The site on this GNAT family acetyltransferase from Glaesserella parasuis poses a mixed chemical problem. Its strands present aliphatic and aromatic side chains among acidic groups and polar loops, so a binder must cover greasy surface while leaving the nearby charges and backbone groups with partners or water.

The target sequence: MADEQKPIFVYEDENGTVQGYAFCIYQIMQGIPALFDRKVLYIDDLCVDASQRGKKIGEKLYQYMVDFAKANACDSVTLHVWNDNQGAFRFYERLGLEPLKTLMEQKL

The starting binder, a nanobody (VHH): QLQLVESGGGLVQPGGSLRLSCEASGFTSSIKFRGWYRQAPGKQRELVAFIGREGMTVYADSVKGRFTISRDNAKNTVYLQMNSLRPEDTAIYYCAAIAEEDDGIENYWGKGTPVTVSS

Co-folded model of the target and the binder:
Amino acid sequence: MADEQKPIFVYEDENGTVQGYAFCIYQIMQGIPALFDRKVLYIDDLCVDASQRGKKIGEKLYQYMVDFAKANACDSVTLHVWNDNQGAFRFYERLGLEPLKTLMEQKL
Amino acid sequence: QLQLVESGGGLVQPGGSLRLSCEASGFTSSIKFRGWYRQAPGKQRELVAFIGREGMTVYADSVKGRFTISRDNAKNTVYLQMNSLRPEDTAIYYCAAIAEEDDGIENYWGKGTPVTVSS
């Protein structure tokens, strides 16, 4: 019943142990006119087991998601990263992501 | 602390059906997925199905359309409905739970329940 617009990706070792995963959401970014609508694979959550960093699991998982997005006619892959998480920001930069927009906030 | 107990395995003829159950006891609030793996003799353990937040599911290609994962949160139980069973589905089926810890991912396994599909 639950095959959705929300694909899930897992990275397993040879014994089936999950060492990384991602929850994704297909989004339609509306264009003007609607003929220019764009399909986006949004990465809502991505987690990699910290003890496995030398295996480049995050890079492999991301590349698989990019290939999946291309095969499903997506125009881009997007995500959010918090400003104070420079490690994640640099990781995504190395993979080819670029800042798209900034959410500005004034605290009251 | 988290314990997983499978039931429902057995011997069935090709084309038959079985329903596996996995009851969880103990507690953790960090579970991301629950589901099933299987291991046939001489083969590596492989993912069969997971169910995650909001009922999101993933299935191995070999079982899509034949197996359905579901859950009953009131009973802390996950089910695997296996239809149109084939001899290739013969394996020990393990219940699994995947939790996120501070710096890592923890994998929890049940003891397994054998399923044999044979004439």
């Amino acid at each position: 019943m639950a095959d959705e617009q929300k694909p899930i990706f897992v990275y397993e070792d040879e014994n089936g142990t999950v060492q990384g995963y991602a929850f994704c959401i297909y989004q339609i970014m509306q264009g003007i006119p609607a003929l220019f609508d764009r399909k986006v694979l949004y990465i809502d959550d991505l987690c990699v087991d910290a003890s496995q960093r030398g295996k480049k699991i995050g890079e492999k998982l991301y590349q698989y998601m990019v290939d999946f997005a291309k095969a499903n006619a997506c125009d881009s892959v997007t995500l959010h990263v918090w400003n104070d998480n420079q490690g994640a920001f640099r990781f995504y930069e190395r993979l080819g992501l670029e800042p798209l927009k900034t959410l500005m906030e004034q605290k009251l | 602390q988290l314990q997983l107990v499978e039931s429902g395995g057995g011997l069935v003829q090709p084309g038959g059906s079985l329903r596996l159950s996995c009851e969880a006891s103990g507690f953790t609030s960090s579970i991301k997925f629950r589901g099933w793996y299987r291991q046939a003799p001489g083969k590596q353990r492989e993912l069969v199905a997971f169910i995650g937040r909001e009922g999101m599911t993933v299935y191995a290609d070999s079982v899509k359309g034949r197996f359905t994962i579901s859950r009953d949160n009131a009973k802390n139980t996950v089910y695997l409905q296996m239809n149109s069973l084939r001899p290739e589905d013969t394996a020990i089926y393990y219940c699994a739970a995947i939790a996120e810890e501070d710096d890592g991912i923890e994998n929890y396994w049940g003891k397994g329940t054998p399923v044999t599909v044979s004439s």

All structures here were computed, and each effect on binding was a prediction from a model's assessment of the interface, not a measurement. Each step altered the parent, meaning the best design up to that point. Residues are numbered sequentially along each chain, not by an antibody scheme.

## Step 1: F33H

The substitution F33H in CDR1 ranked far worse than the parent. Phe33 had rested against the target's Ile8, Tyr21 and Phe23, and with histidine the binder could not be placed reliably. A polar imidazole was probably a poor partner for this hydrophobic patch.

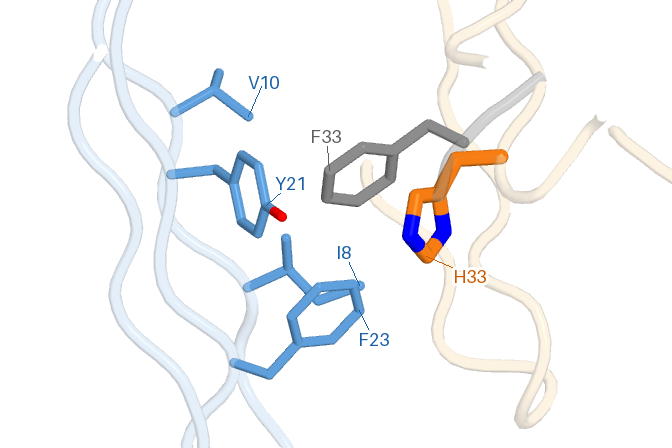
F33H overlaid on the parent's pose, with the old side chain gray, the new one orange, and target Ile8, Val10, Tyr21 and Phe23 blue. Here and below, any dashes link polar atoms that lie close in one sampled model; the text goes by what most predictions agree on, which may be fewer bonds.

## Step 2: G55W

G55W in CDR2 scored about level with the parent and was not kept. Neither glycine nor tryptophan held a consistent contact with the target, so the large ring apparently had nothing to cover. Elsewhere, binder Phe33 traded target Ile8 for Val10.

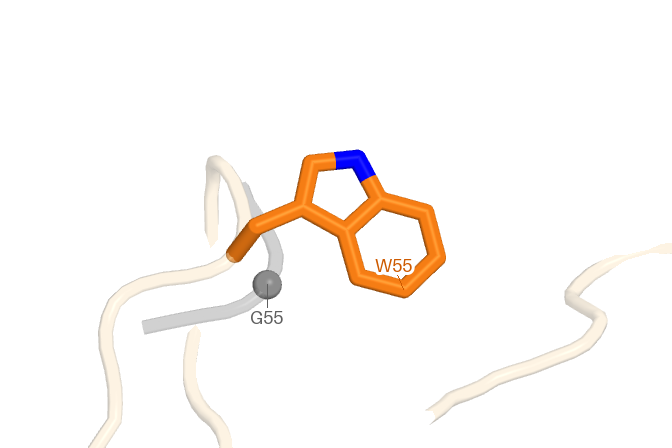
G55W, with no target residue near enough to be drawn.

## Step 3: I105H

With I105H in CDR3, predicted binding was weaker. Ile105 had lain across two target segments, Gln19 to Tyr21 and Cys47 to Asp49. The variant had no dependable binding geometry, but a flat, polar ring plausibly filled that space less well than a branched hydrocarbon.

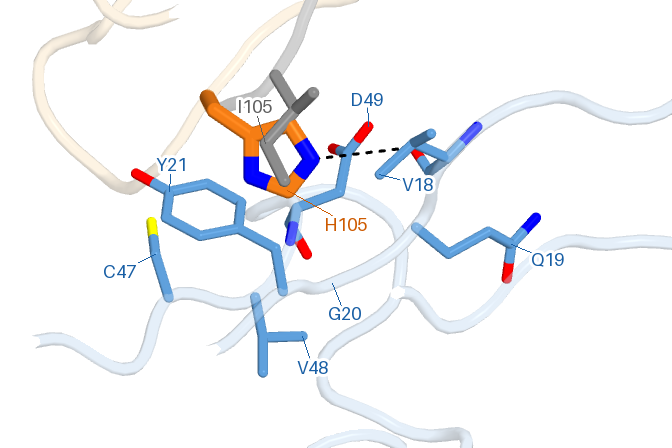
I105H among target Val18 to Tyr21 and Cys47 to Asp49.

## Step 4: N107L

N107L, also in CDR3, came out far behind in the prediction. Asn107 had touched target Thr17 and Val18 and hydrogen-bonded to the Val18 backbone. Leucine is similar in size, but its side chain cannot make that bond, which may be why the model no longer settled on a complex.

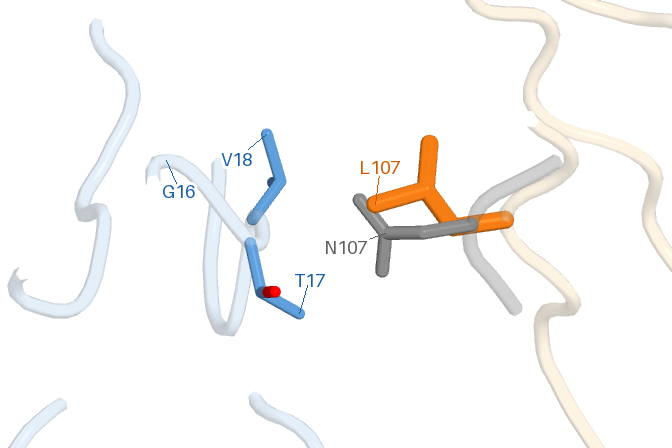
N107L superimposed on the parent's pose beside target Gly16, Thr17 and Val18.

## Step 5: I105F

The I105F variant was predicted to bind more weakly than the parent. Its placement was uncertain, leaving no clear replacement for the isoleucine's contacts around target Tyr21 and Cys47. Since phenylalanine is also nonpolar, the result suggested that size and shape mattered here as well as hydrophobicity.

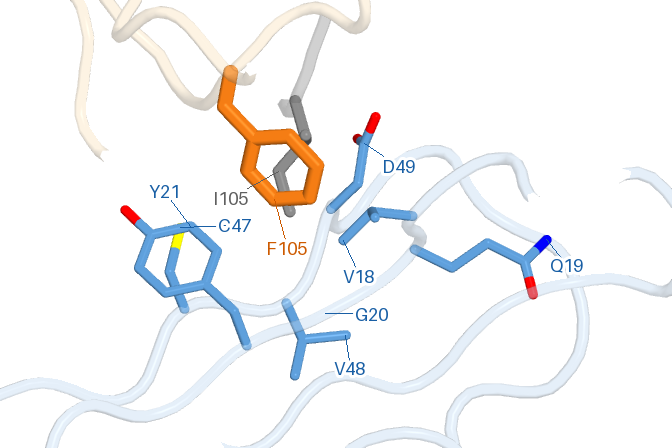
I105F with target Val18 to Tyr21 and Cys47 to Asp49.

## Step 6: I98L

I98L in CDR3 scored below the parent. Ile98 had leaned on target Val18, whereas the leucine variant gave no trustworthy arrangement. The two side chains are isomers, so moving the branch away from the backbone may have spoiled either that fit or the shape of the base of CDR3.

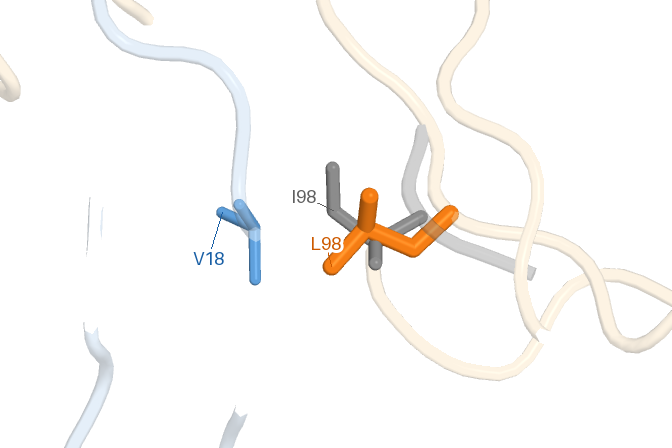
I98L laid onto the parent's pose next to target Val18.

## Step 7: I105N

Predicted binding was far weaker after the substitution I105N, and the complex was left poorly defined. Asparagine put a small polar amide where isoleucine had covered target Gly20, Tyr21, Cys47 and Val48. It probably gave up nonpolar contact while adding a cost for shedding water.

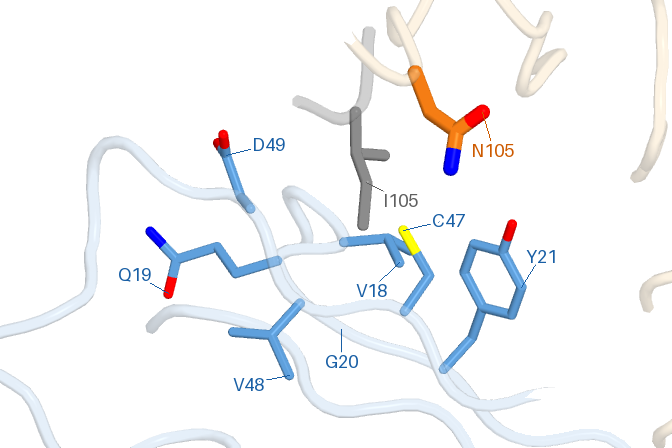
I105N on the parent's pose, amid target Val18 to Tyr21 and Cys47 to Asp49.

## Step 8: K32E and R53K

Together, K32E in CDR1 and R53K in CDR2 ranked worse. Binder Lys32 had touched target Tyr21 and formed a salt bridge with Asp45, while binder Arg53 had touched target Phe23 and paired with Asp44. No reliable contacts could be read from the variant. Reversing a charge beside these aspartates was a plausible cause, although the two substitutions were not tested separately.

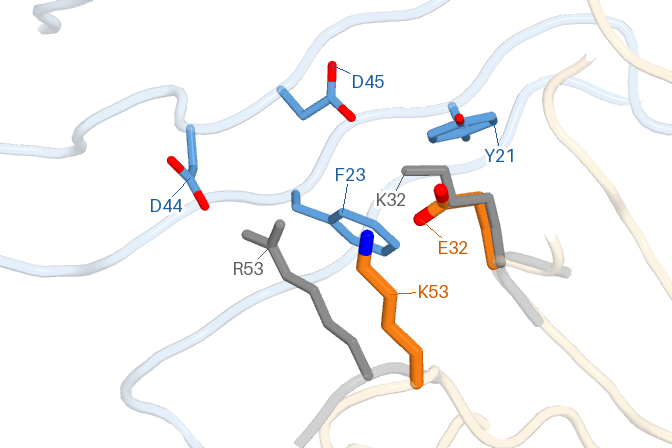
K32E and R53K near target Tyr21, Phe23, Asp44 and Asp45.

## Step 9: F33Y

F33Y came out behind the parent in the prediction. Tyrosine added only a hydroxyl to the ring that had met target Ile8, Tyr21 and Phe23, yet the binder's position became doubtful. The patch seemed to have little tolerance for extra length or polarity.

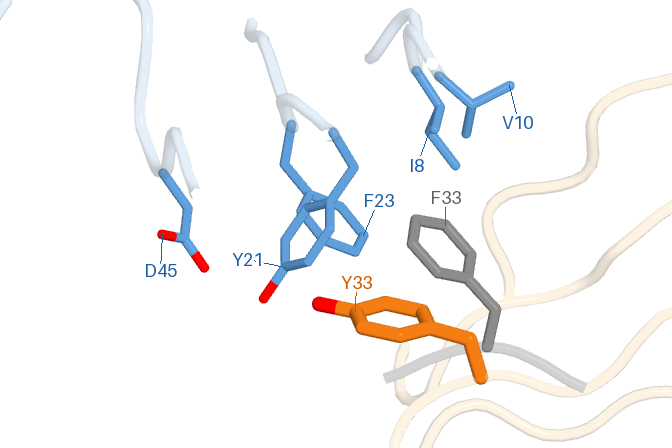
F33Y overlaid on the parent's pose with target Ile8, Val10, Tyr21, Phe23 and Asp45.

## Step 10: T57L

T57L in CDR2 left predicted binding essentially unchanged, and the starting design remained the parent. Thr57 had only grazed target Ala2, Asp3 and Ile8, and leucine brushed the same residues plus Lys6. Binder Phe33 gained contact with target Val10, and binder Glu54 gained a backbone hydrogen bond to Lys6, with no evident net benefit.

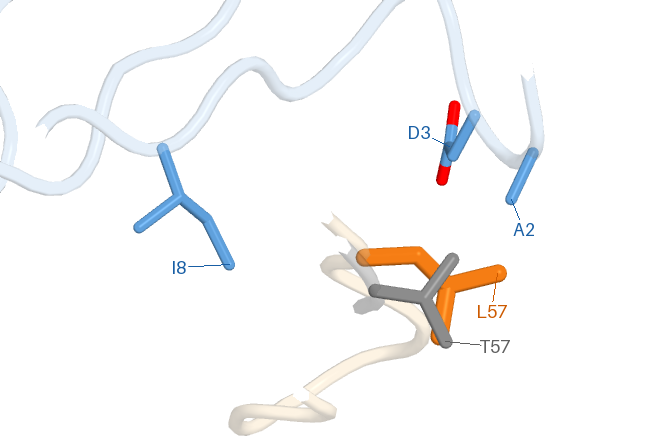
T57L beside target Ala2, Asp3 and Ile8.

## Step 11: F33L

The F33L variant was predicted to bind far more tightly and became the parent. Leu33 met the same target residues as phenylalanine, Ile8, Tyr21 and Phe23, while binder Lys32 lost its salt bridge to target Asp45. The contacts alone therefore did not explain the gain. A smaller, more flexible hydrocarbon may have fitted the patch more comfortably than a rigid ring, which would also agree with the histidine and tyrosine results.

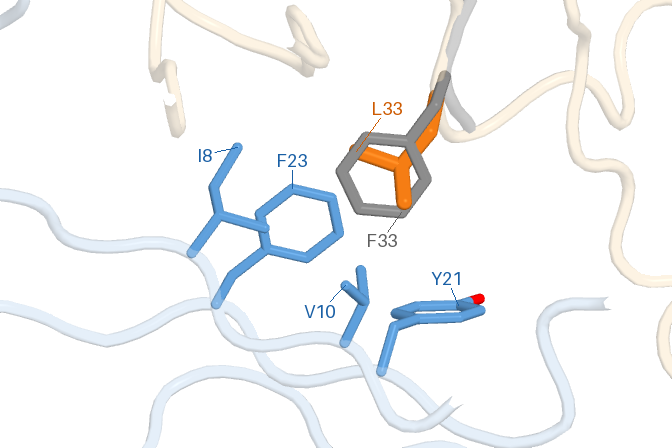
F33L against target Ile8, Val10, Tyr21 and Phe23.

## Step 12: E100R and I105Y

The CDR3 pair E100R and I105Y scored far below the new parent. Glu100 had hydrogen-bonded to target Tyr21 and touched Cys47, both of which Ile105 also contacted. The variant could not be positioned with confidence. Tyrosine may have been too bulky, as phenylalanine seemed to be, but its effect could not be separated from that of the charge reversal.

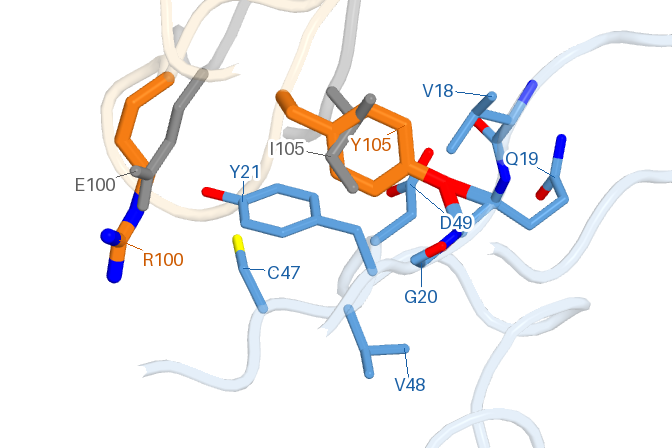
E100R and I105Y with target Val18 to Tyr21 and Cys47 to Asp49.

## Step 13: M56N and V58L

M56N and V58L, both in CDR2, ranked better and were carried forward with F33L. Met56 had touched target Lys6, Ile8 and Phe23. Asn56 gave up Phe23, kept the others and added a hydrogen bond to the Lys6 backbone. Leu58 retained valine's contact with target Ile8 and also reached Val10.

Elsewhere, binder Leu33, Tyr37 and Arg53 lost their packing against target Tyr21, Glu12 and Phe23, respectively, and binder Glu54 came near the like charge of target Asp44. The new hydrogen bond, the wider hydrophobic coverage or both presumably outweighed these costs, but neither substitution could be credited alone.

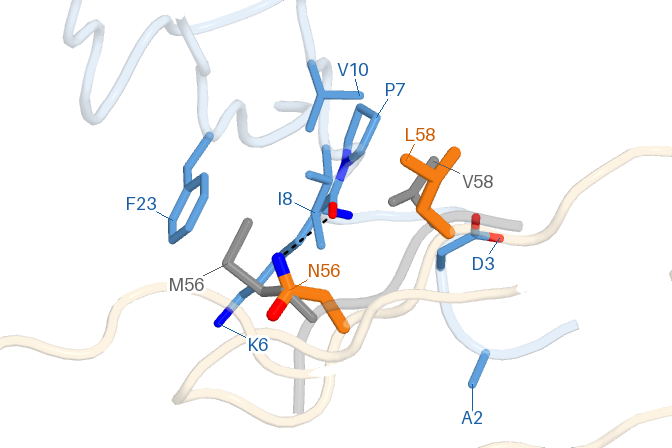
M56N and V58L with target residues including Lys6, Ile8, Val10 and Phe23.

## Step 14: L33I

With L33I, predicted binding was far weaker than the parent's. Leu33 had been seated against target Ile8 and Phe23, and its isomer yielded no convincing complex. Being aliphatic and smaller than phenylalanine was evidently not enough. Branching next to the backbone may have kept isoleucine from reaching into the patch as leucine did.

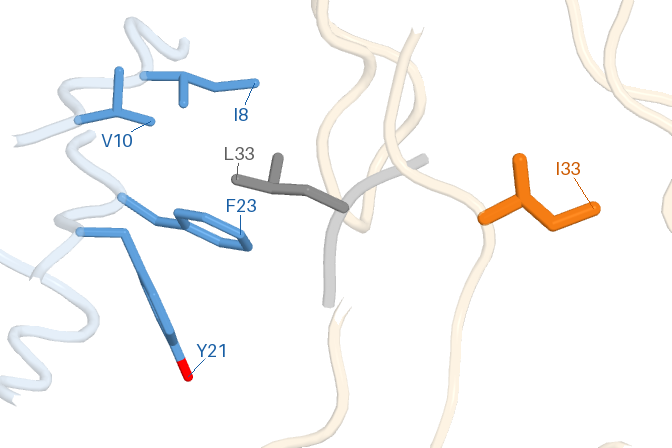
L33I superimposed on the parent's pose with target Ile8, Val10, Tyr21 and Phe23.

## Step 15: G104D

G104D in CDR3 came out ahead in the prediction and was kept. Gly104 had only skimmed target Asp49 and Ala50, and Asp104 placed a negative charge near Asp49, so the local contact did not account for the result.

Farther away, binder Tyr37 regained target Glu12, binder Thr57 made a backbone hydrogen bond to target Glu4, and binder Glu100 settled against target Tyr21. The close approaches of binder Glu54 and Glu100 to target Asp44 and Asp45, respectively, disappeared, while binder Ile105 lost target Gln19. Replacing a flexible glycine may have restrained the loop and adjusted how the whole binder sat.

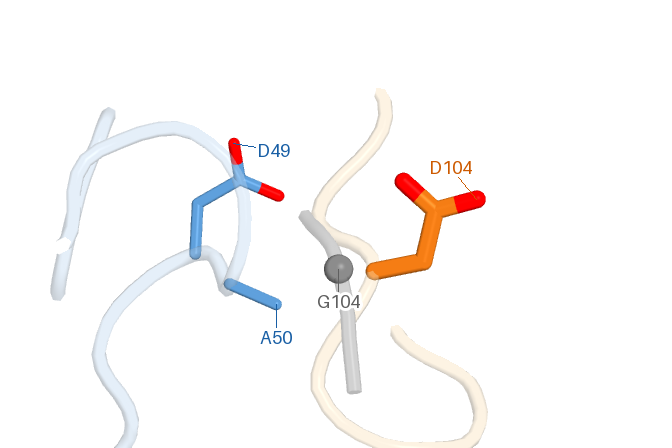
G104D next to target Asp49 and Ala50.

## Step 16: K32Y and F50E

Combining K32Y in CDR1 with F50E in CDR2 ranked far worse. In the parent, Lys32 had lain along target Tyr21 and Phe23, and Phe50 had covered target Val10 and Val18. The variant's binding mode was unresolved. A carboxylate facing those valines would probably be costly to bury, though the bulkier tyrosine may also have contributed.

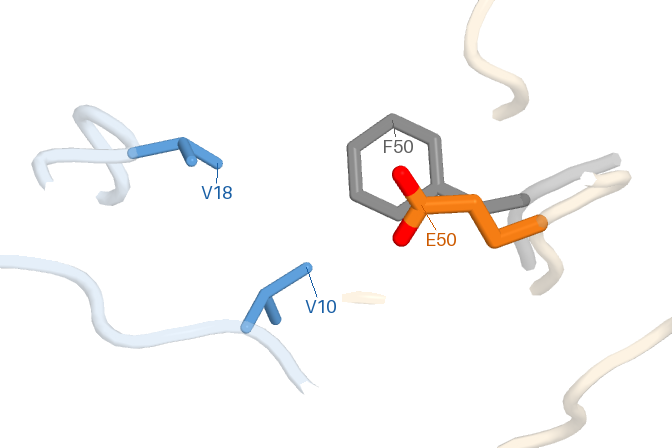
F50E laid onto the parent's pose beside target Val10 and Val18.

## Step 17: D103Y

D103Y in CDR3 scored about the same as the parent and was not adopted. Asp103 had formed a main-chain hydrogen bond with the backbone of target Ala50 and a salt bridge with the target's Arg53. Tyr103 kept the backbone bond, lost the salt bridge and touched target Cys47. The side-chain exchanges may have offset each other, or both may have mattered little.

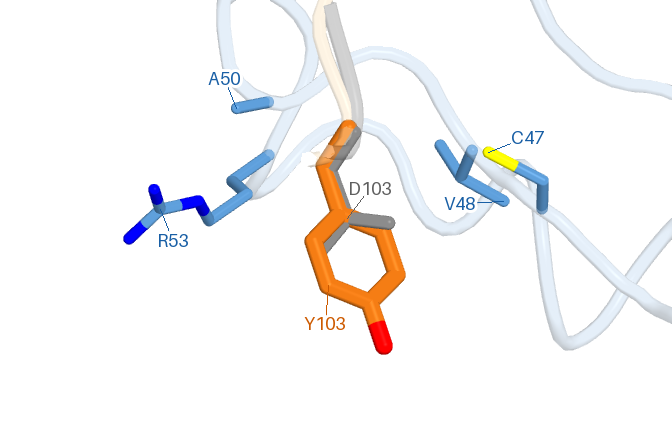
D103Y with target Cys47, Val48, Ala50 and Arg53.

## The best-ranked design

The best design carried F33L, M56N, V58L and G104D. It ranked far better than the start, and its interface was predicted with confidence.

Its sequence: QLQLVESGGGLVQPGGSLRLSCEASGFTSSIKLRGWYRQAPGKQRELVAFIGREGNTLYADSVKGRFTISRDNAKNTVYLQMNSLRPEDTAIYYCAAIAEEDDDIENYWGKGTPVTVSS

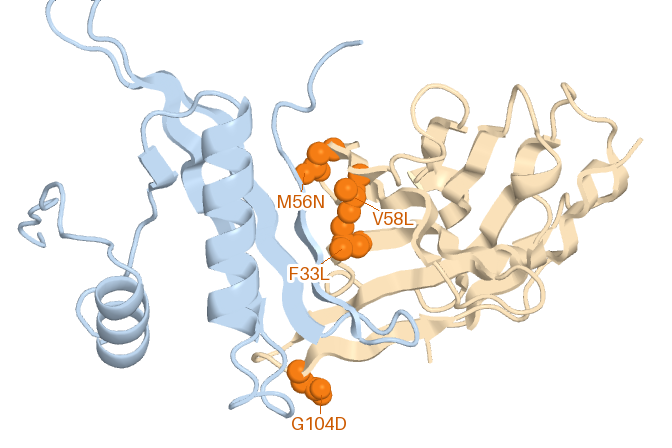
The whole final complex, with the target pale blue, the binder pale orange and the side chains that differ from the start as orange spheres.

## What the predictions favored

The predictions favored closely fitted aliphatic side chains on the target's hydrophobic surface. Binder position 33, facing target Ile8 and Phe23, did best with leucine, well ahead of aromatic rings and isoleucine. Position 105, against target Tyr21 and Cys47 to Asp49, preferred isoleucine to every polar or aromatic replacement tried. Position 98, on target Val18, preferred isoleucine to leucine, so these isomers were not interchangeable in either direction. Keeping Phe50 over target Val10 and Val18 also looked prudent, on the evidence of a paired substitution.

Around that core, the favored design had small amides bonded to the target's backbone, Asn107 to Val18 and Asn56 to Lys6. The latter was supported only together with Leu58, which covered target Ile8 and Val10. Framework Tyr37 and Trp109 met the target around Gly16 but were never varied. Aspartate ranked above glycine at binder position 104, possibly through loop shape.

Larger side chains at binder positions 55, 57 and 103 brought no predicted gain, and individual salt bridges could be lost without a net penalty. The predictions argued mainly against polar groups or bulky rings in the hydrophobic core, and against removing the backbone-bonding amide of Asn107. Charge reversals at binder positions 32 and 100 also warranted caution, although each was tested only alongside another substitution.